The target was a DUF4031 domain-containing protein: MTVYIDPPTWPGHGRMWSHLVSDVSFEELHAFAASIGCPLRAFERDHYDVPEARYADAVRAGAREVGSKEIVRRITEAGLRRPKGRPAPPDVGRSALP

The starting antibody Fv, numbered sequentially along each chain, was: VH: QVQLQESGPGLVKPSETLSLTCTVSGGSVSSEDYTWGWIRQPPGKGLEWIGSILGGIIPLYNPSLKSRVTISVDTSKNQFSLKMNSMTAADTAVYYCARNGGWDDESPESGSGKGLDYWGQGTLVTVSS VL: QSALTQPPSVSGAPGQRVAISCTGSSANIGLRHFVHWYQQLPRTAPKLLIYGSSNRPSGVPDRFSGSQSGTSASLVITGLQPEDEADYFCQSFDRSIIAQVFGTGTKVTVL

Predicted starting complex, target first:
Amino acid sequence: MTVYIDPPTWPGHGRMWSHLVSDVSFEELHAFAASIGCPLRAFERDHYDVPEARYADAVRAGAREVGSKEIVRRITEAGLRRPKGRPAPPDVGRSALP
Amino acid sequence: QVQLQESGPGLVKPSETLSLTCTVSGGSVSSEDYTWGWIRQPPGKGLEWIGSILGGIIPLYNPSLKSRVTISVDTSKNQFSLKMNSMTAADTAVYYCARNGGWDDESPESGSGKGLDYWGQGTLVTVSS
Amino acid sequence: QSALTQPPSVSGAPGQRVAISCTGSSANIGLRHFVHWYQQLPRTAPKLLIYGSSNRPSGVPDRFSGSQSGTSASLVITGLQPEDEADYFCQSFDRSIIAQVFGTGTKVTVL
Repeated sequence: MTVYIDPPTWPGHGRMWSHLVSDVSFEELHAFAASIGCPLRAFERDHYDVPEARYADAVRAGAREVGSKEIVRRITEAGLRRPKGRPAPPDVGRSALP
Repeated sequence: QVQLQESGPGLVKPSETLSLTCTVSGGSVSSEDYTWGWIRQPPGKGLEWIGSILGGIIPLYNPSLKSRVTISVDTSKNQFSLKMNSMTAADTAVYYCARNGGWDDESPESGSGKGLDYWGQGTLVTVSS
Repeated sequence: QSALTQPPSVSGAPGQRVAISCTGSSANIGLRHFVHWYQQLPRTAPKLLIYGSSNRPSGVPDRFSGSQSGTSASLVITGLQPEDEADYFCQSFDRSIIAQVFGTGTKVTVL
């Protein structure tokens, strides 16, 4: 299991949000997000922002529920962490939501 | 309403490259809400996903075809295209372009993945000497 | 398995109920990935019939319904009509190959 999501506790735009990541590749992340209907505009550097209303869809589709520190640790160890303020590598795609 | 139409040659010689274009009207190929895809169907057979391009930016490919497929976008013409190298008789099929819908972040509770909601009419590509 | 398995054909008289199975694996439907269904009338492009396993797009009659359990999904047509004679395909996401996969297709014949 290589796709992870944290609880929808992050406020924004009048909603609560989760972070969806892969510890394998951005290709896996993009394909998984597409499979649950998550649009590209929700992608930001190294994760998709998933609203609370869609959290159950991601978990249903096999995203593993983990804490936010574990999200950061897993993608950092996989070399997929893209901190804010650094240029994205050409193969990541573009920045998305805050 | 969104409409999609395939264009390109109906006949390709073995080992040559197929080049198809899908013209989108009533919507934008660069919209980040949607994914634009290519699907094929050999005569009398089932459907095979070739690949897609997310938001007009990020391509995803069927691993069985990835080594010989490229999907690209021309925003000025509102088109996305398929190139498939090294064509063989097994590649004879009707080729469809299609749109995959996404959720609406203004109403995120509606729909859970939308599937391929608009399709072109398809174009037959025959690979023959 | 890189394809979802469907019966090659099913048939029914007008007004009857038919069901089409879509059997996947632990890498797709068994991971509870959504299942979409498409209707393909003769010599036409496929048309989205069911999305997200059980939702009908606008304009699809309520006699079409979808469900999913275990490694399988099902499309049910109640009140079968002559215009329902078509090919039907399921679709899901496969995690093991990171690809969209379609079912083998089912021809519905109205007797």

All structures and binding outcomes here were predicted by computation, and none was measured.

The first design changed VH aspartate 33 to glycine and VL phenylalanine 93 to tyrosine. The aspartate had formed a salt bridge with target Arg41, and the phenylalanine had rested on target Ala31, Phe32 and Ser35. Computed binding went down. Tyrosine kept the same partners, so the lost salt bridge was the likelier cause.

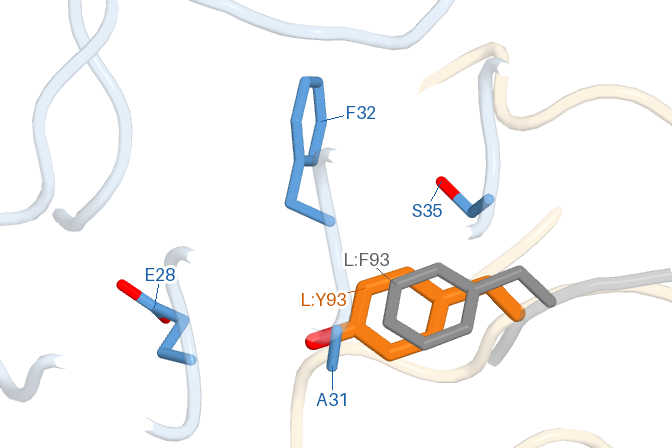
VL phenylalanine 93 to tyrosine near target Ala31, Phe32 and Ser35, with the old side chain gray, the new one orange and the target blue. The close-ups each come from a single predicted structure, whose polar contacts are dashed; a bond that most other predictions lack is treated as absent in the text.

Again from the starting sequence, VH aspartate 33 to phenylalanine replaced the partner of target Arg41. It came with VH glutamate 106 to isoleucine and glutamate 109 to aspartate, where the glutamates had grazed target Arg15 and Arg54, respectively. The modelled interface deteriorated sharply. Phenylalanine lay against target Pro39 and Arg41 but could not pair with the charge, again suggesting that an acid mattered here.

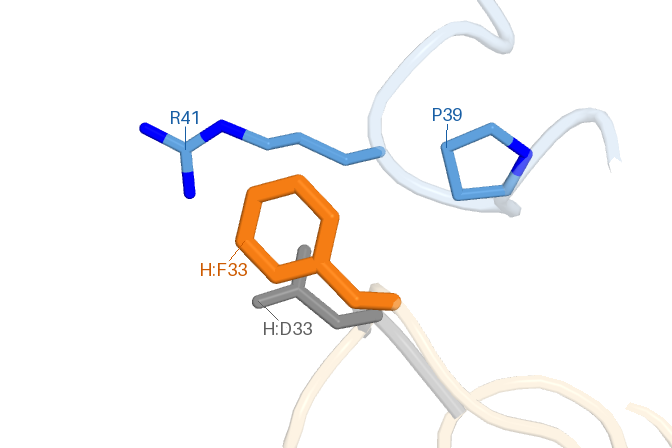
VH aspartate 33 to phenylalanine beside target Pro39 and Arg41.

The third design combined VH tryptophan 103 to glycine, proline 108 to tryptophan and serine 112 to proline. Only the original tryptophan had made substantial contact, covering target Gly37 to Pro39, Val50, Pro51 and Arg54 and hydrogen bonding to Gly37 backbone to backbone. Computed binding fell steeply. VH Trp108 reached much of that patch, but apparently could not replace a ring anchored at position 103.

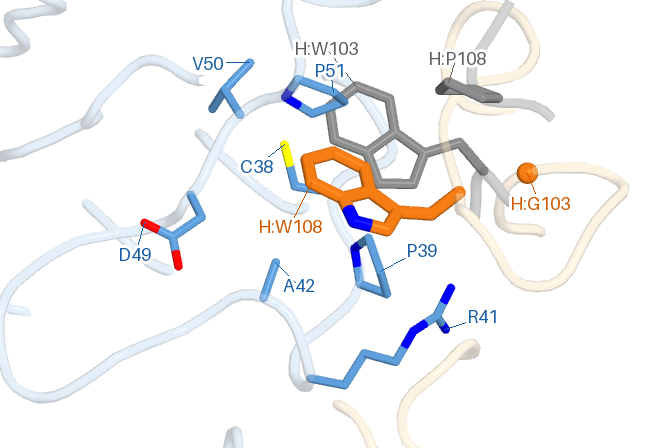
VH tryptophan 103 to glycine and proline 108 to tryptophan near target Cys38, Pro39 and Pro51.

Next came VH glutamate 32 to glutamine, VH glycine 55 to aspartate and VL phenylalanine 93 to leucine. The glutamate had contacted target Leu40, Arg41 and Arg94, the glycine had skimmed Leu40, and the phenylalanine had covered the Ala31 patch. The modelled interface deteriorated. Glutamine lost the backbone hydrogen bond to Leu40 and the Arg94 salt bridge, while aspartate put a charge against nonpolar Leu40. Either could have hurt, as could losing the VL ring.

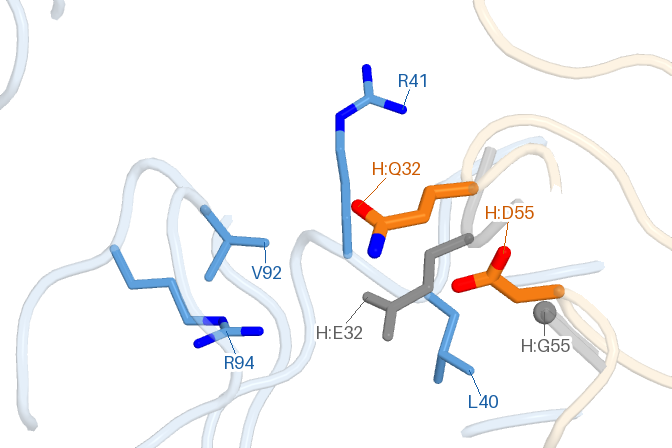
VH glutamate 32 to glutamine and glycine 55 to aspartate near target Leu40, Arg41 and Arg94.

The same glutamate was replaced in a design combining VH glutamate 32 to leucine, VL arginine 32 to glycine and VL phenylalanine 93 to tyrosine. The arginine had lain against target Arg60, bonding to its backbone. Computed binding went up, and this design became the parent sequence. Leucine packed against target Leu40 and Arg41 and bonded to both backbones, so the Arg94 salt bridge seemed dispensable. Glycine may have relieved repulsion between the arginines, while tyrosine kept the old contacts.

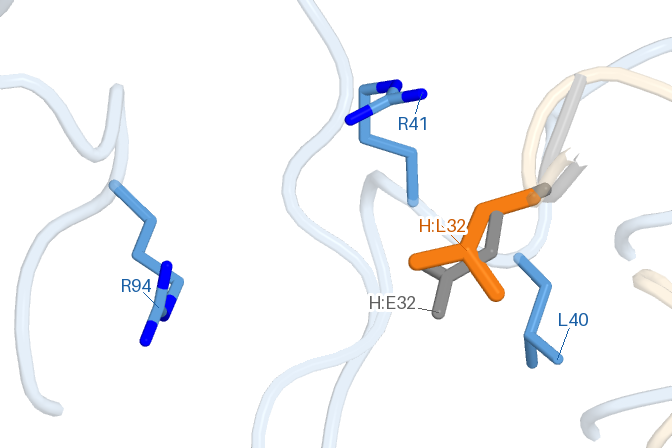
VH glutamate 32 to leucine beside target Leu40, Arg41 and Arg94.

The sixth design carried VL serine 53 to asparagine and proline 57 to alanine. In the parent sequence, the serine had hydrogen bonded to target Arg60 and the proline had no stable contact. Computed binding dropped. Asparagine hardly reached Arg60, and bonds from VL Gln68 to Arg60 and VL His33 to target Ala61 disappeared, suggesting that this edge had loosened.

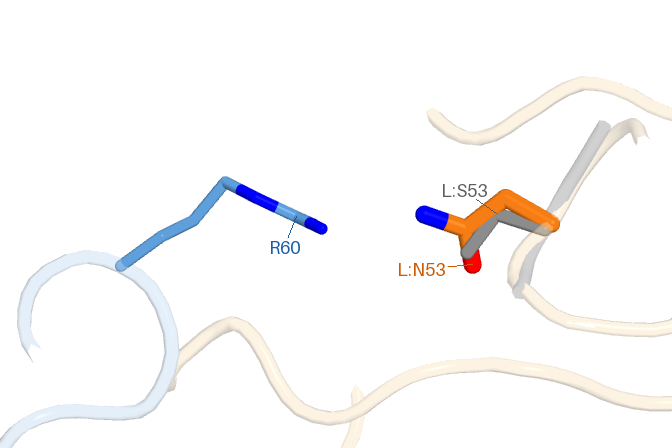
VL serine 53 to asparagine beside target Arg60.

VH tryptophan 103 to tyrosine was then paired with VL leucine 31 to glycine. The tryptophan had covered target Gly37 to Pro39, Pro51 and Arg54, whereas the leucine had only brushed Arg60 to Gly62. The modelled interface improved, and both edits entered the parent sequence. Tyrosine covered the same patch and made the backbone bond to Gly37. The smaller ring may have fitted better, although its effect was not isolated.

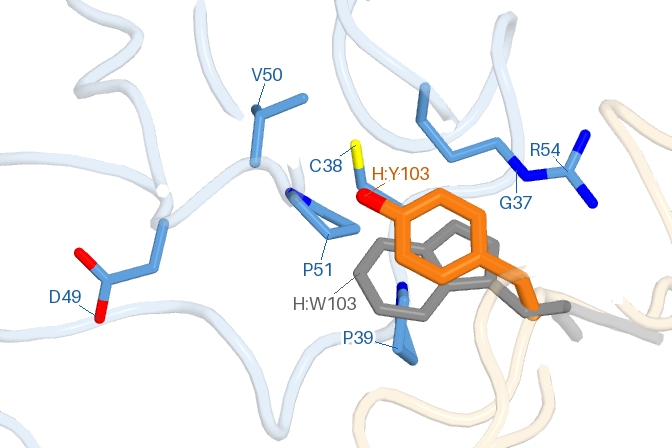
VH tryptophan 103 to tyrosine against target Gly37, Pro39, Pro51 and Arg54.

The eighth design introduced VH glutamate 109 to tryptophan and serine 112 to tryptophan, both at positions in faint contact with target Arg54. Computed binding declined. VH Trp109 reached target Arg15, Trp17, Ala42 and Pro51, and VH Trp112 leaned on Arg54. However, VH Tyr103 lost its hold on Gly37's backbone and on Pro51, so the added bulk probably disturbed it.

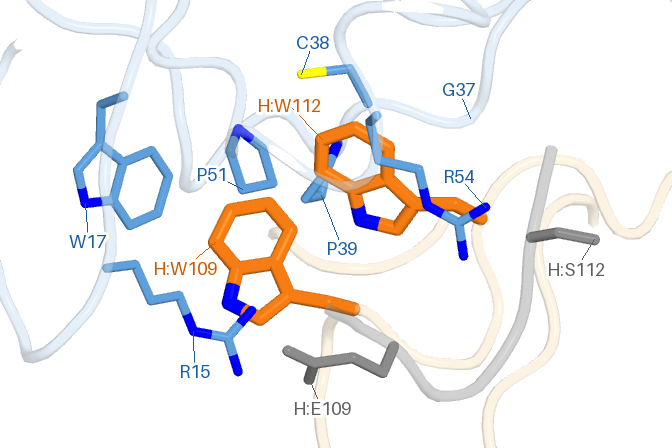
VH glutamate 109 and serine 112 to tryptophan near target Trp17, Pro51 and Arg54, with the old binder overlaid on the new pose.

Another design joined VH glycine 102 to serine, VH serine 110 to tryptophan and VL glycine 32 to glutamate. The glycines had grazed target Gly37 and Arg60, respectively, and the serine had no lasting contact. The modelled interface deteriorated. VH Ser102 bonded to Gly37 and VL Glu32 met Arg60, but VH Trp110 took over target Pro51 and Arg54 from VH Tyr103. The rings appeared to compete for one surface.

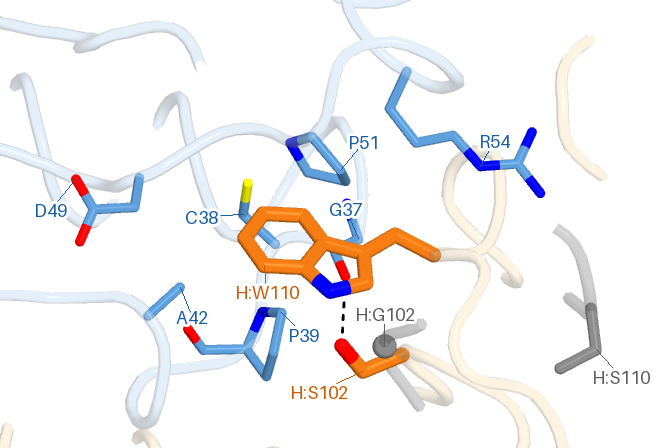
VH serine 110 to tryptophan and glycine 102 to serine near target Gly37, Pro39 and Pro51, with the old binder overlaid on the new pose.

VH glycine 102 to serine was tried again, with VH glycine 111 to proline and VL arginine 95 to serine. The glycines had skimmed target Gly37 and Arg54, and the arginine had touched Met1. Computed binding rose, giving a new parent sequence. VH Ser102 rested on target Pro39, VL Ser95 retained Met1, and VH Tyr103 gained Ile36. The backbones of VH Ser107 and Ser110 now bonded to Arg54, perhaps because proline steadied the loop.

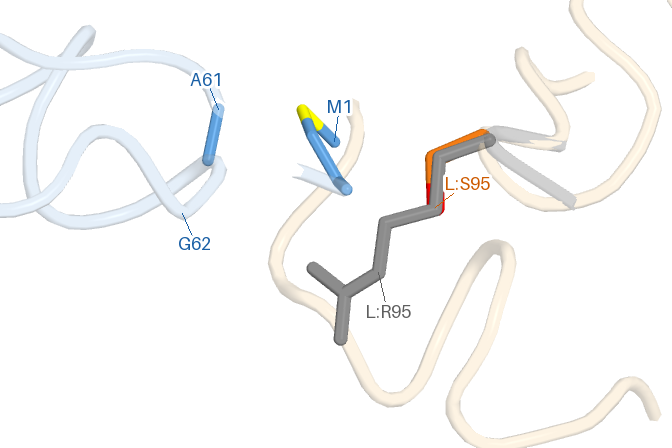
VL arginine 95 to serine near target Met1, Ala61 and Gly62.

The eleventh design combined VH proline 108 to tryptophan with VL tyrosine 93 to phenylalanine. The proline had lightly touched target Ala53 and Arg54, and the tyrosine had covered Ala31, Phe32 and Ser35. Computed binding went down. Tryptophan spread from target Trp17 to Pro51, but VH Ser107 and Ser110 each gave up a bond to Arg54, and VL Phe93 lost target Phe32. The new packing apparently did not repay these losses.

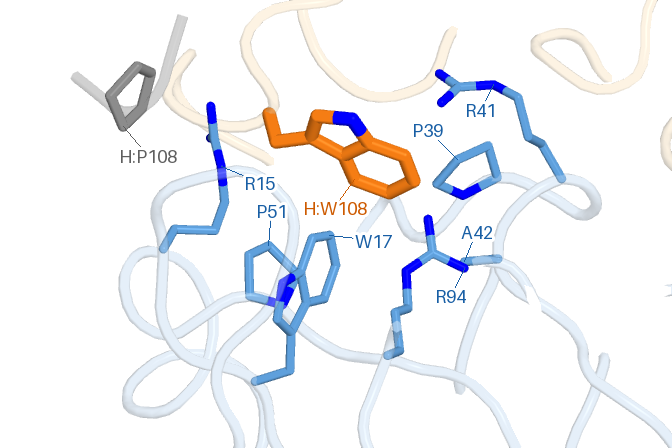
VH proline 108 to tryptophan near target Trp17, Pro39 and Pro51, with the old binder overlaid on the new pose.

In CDR-H2, VH leucine 54 to proline was combined with isoleucine 57 to glutamate. The leucine had packed against target His30 and Ala34, and the isoleucine against Leu40. A large deterioration of the modelled interface followed. Both new residues touched Leu40, but VH Ile58 lost His30 and Leu40. Proline's constrained backbone and glutamate's charge probably disrupted this largely nonpolar cluster.

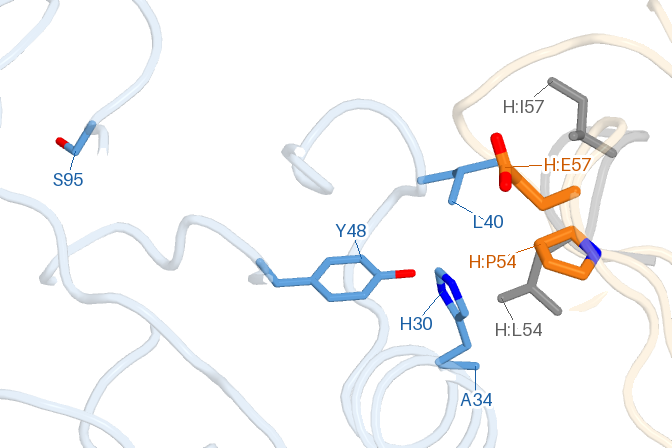
VH leucine 54 to proline and isoleucine 57 to glutamate near target His30, Ala34 and Leu40.

VH proline 108 to valine, at the fringe of target Arg54, was then tested with VL tyrosine 93 to phenylalanine on the Ala31 patch. Computed binding fell. Phenylalanine kept tyrosine's partners, valine made no persistent contact, and VH Ser110 again lost a bond to Arg54. The proline may have shaped the loop, but the missing tyrosine hydroxyl could also have been responsible.

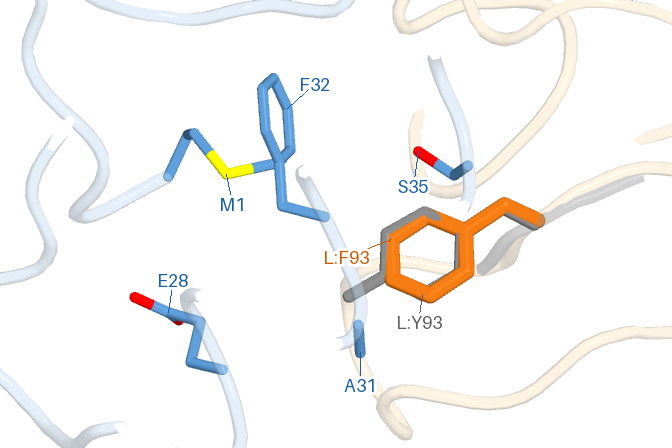
VL tyrosine 93 to phenylalanine near target Ala31, Phe32 and Ser35.

The next design carried VH leucine 32 to glutamate, serine 110 to arginine and serine 112 to leucine. The leucine had rested on target Leu40 and Arg41. Both serines had hydrogen bonded to target Arg54, and VH Ser112 also to Asp57. The modelled interface deteriorated. Glutamate preserved the packing, but VH Arg110 kept only its backbone bond and brought like charge near Arg54, while VH Leu112 offered only packing. Losing the serine hydroxyls was a plausible cause.

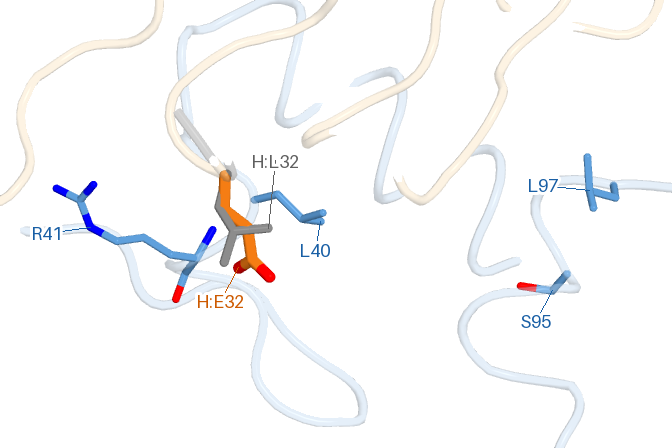
VH leucine 32 to glutamate beside target Leu40 and Arg41.

VH leucine 54 to phenylalanine, glycine 55 to tyrosine and serine 112 to tyrosine were introduced together. The original residues had, respectively, packed against target His30 and Ala34, grazed Leu40, and bonded to Arg54 and Asp57. Computed binding went down markedly. Phenylalanine traded His30 for Pro39 and Leu40, neither tyrosine made firm contact, and VH Ile58 and Leu60 lost packing. The rings were probably too bulky for these sites.

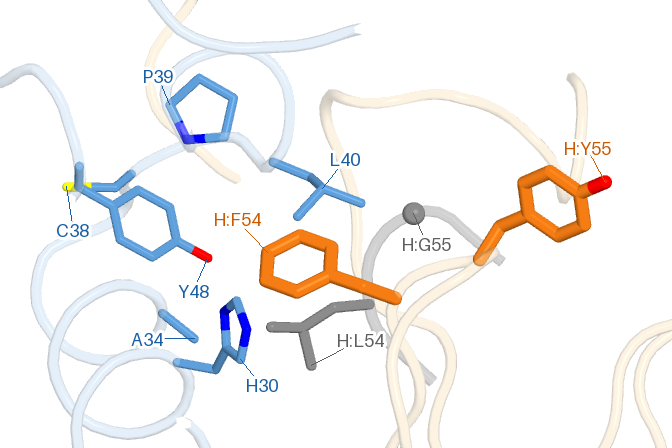
VH leucine 54 to phenylalanine and glycine 55 to tyrosine near target His30, Ala34 and Leu40.

The tenth design was the best overall, with computed binding far above the start and a confidently modelled interface. It carried VH Leu32, Ser102, Tyr103 and Pro111, and VL Gly31, Gly32, Tyr93 and Ser95: VH: QVQLQESGPGLVKPSETLSLTCTVSGGSVSSLDYTWGWIRQPPGKGLEWIGSILGGIIPLYNPSLKSRVTISVDTSKNQFSLKMNSMTAADTAVYYCARNGSYDDESPESPSGKGLDYWGQGTLVTVSS VL: QSALTQPPSVSGAPGQRVAISCTGSSANIGGGHFVHWYQQLPRTAPKLLIYGSSNRPSGVPDRFSGSQSGTSASLVITGLQPEDEADYFCQSYDSSIIAQVFGTGTKVTVL

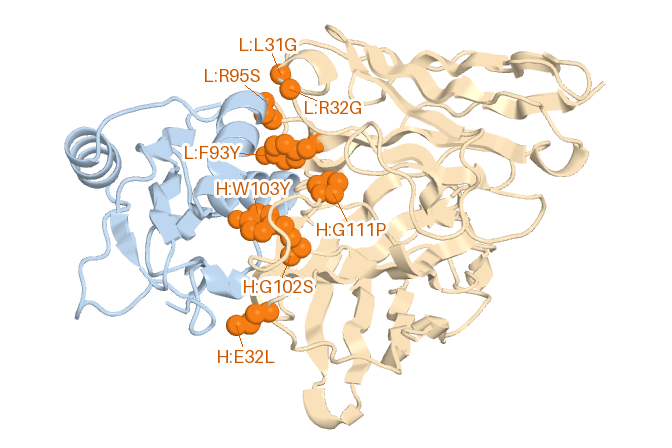
The final complex, with the target pale blue, the binder pale orange and side chains differing from the start as orange spheres.

Although no edit was tested alone, the predictions favored an aromatic ring at VH 103, with tyrosine in the best design, over target Gly37 to Pro39 and Pro51. They favored aliphatic side chains at VH 32, 54, 57, 58 and 60 around target His30, Ala31 and Leu40, and an acid at VH 33 for Arg41. Target Arg54 and Asp57 were best served by serines at VH 110 and 112, in a loop with prolines at 108 and 111. VL Tyr93 suited the helix around target Phe32, while the unedited VL His33 and Phe34 packed nearby and VH Lys66 paired with target Glu27. The predictions disfavored extra tryptophans in CDR-H3, larger residues at VH 112, and proline, acids or aromatic rings in the CDR-H2 cluster, since new contacts there tended to come at the cost of established ones.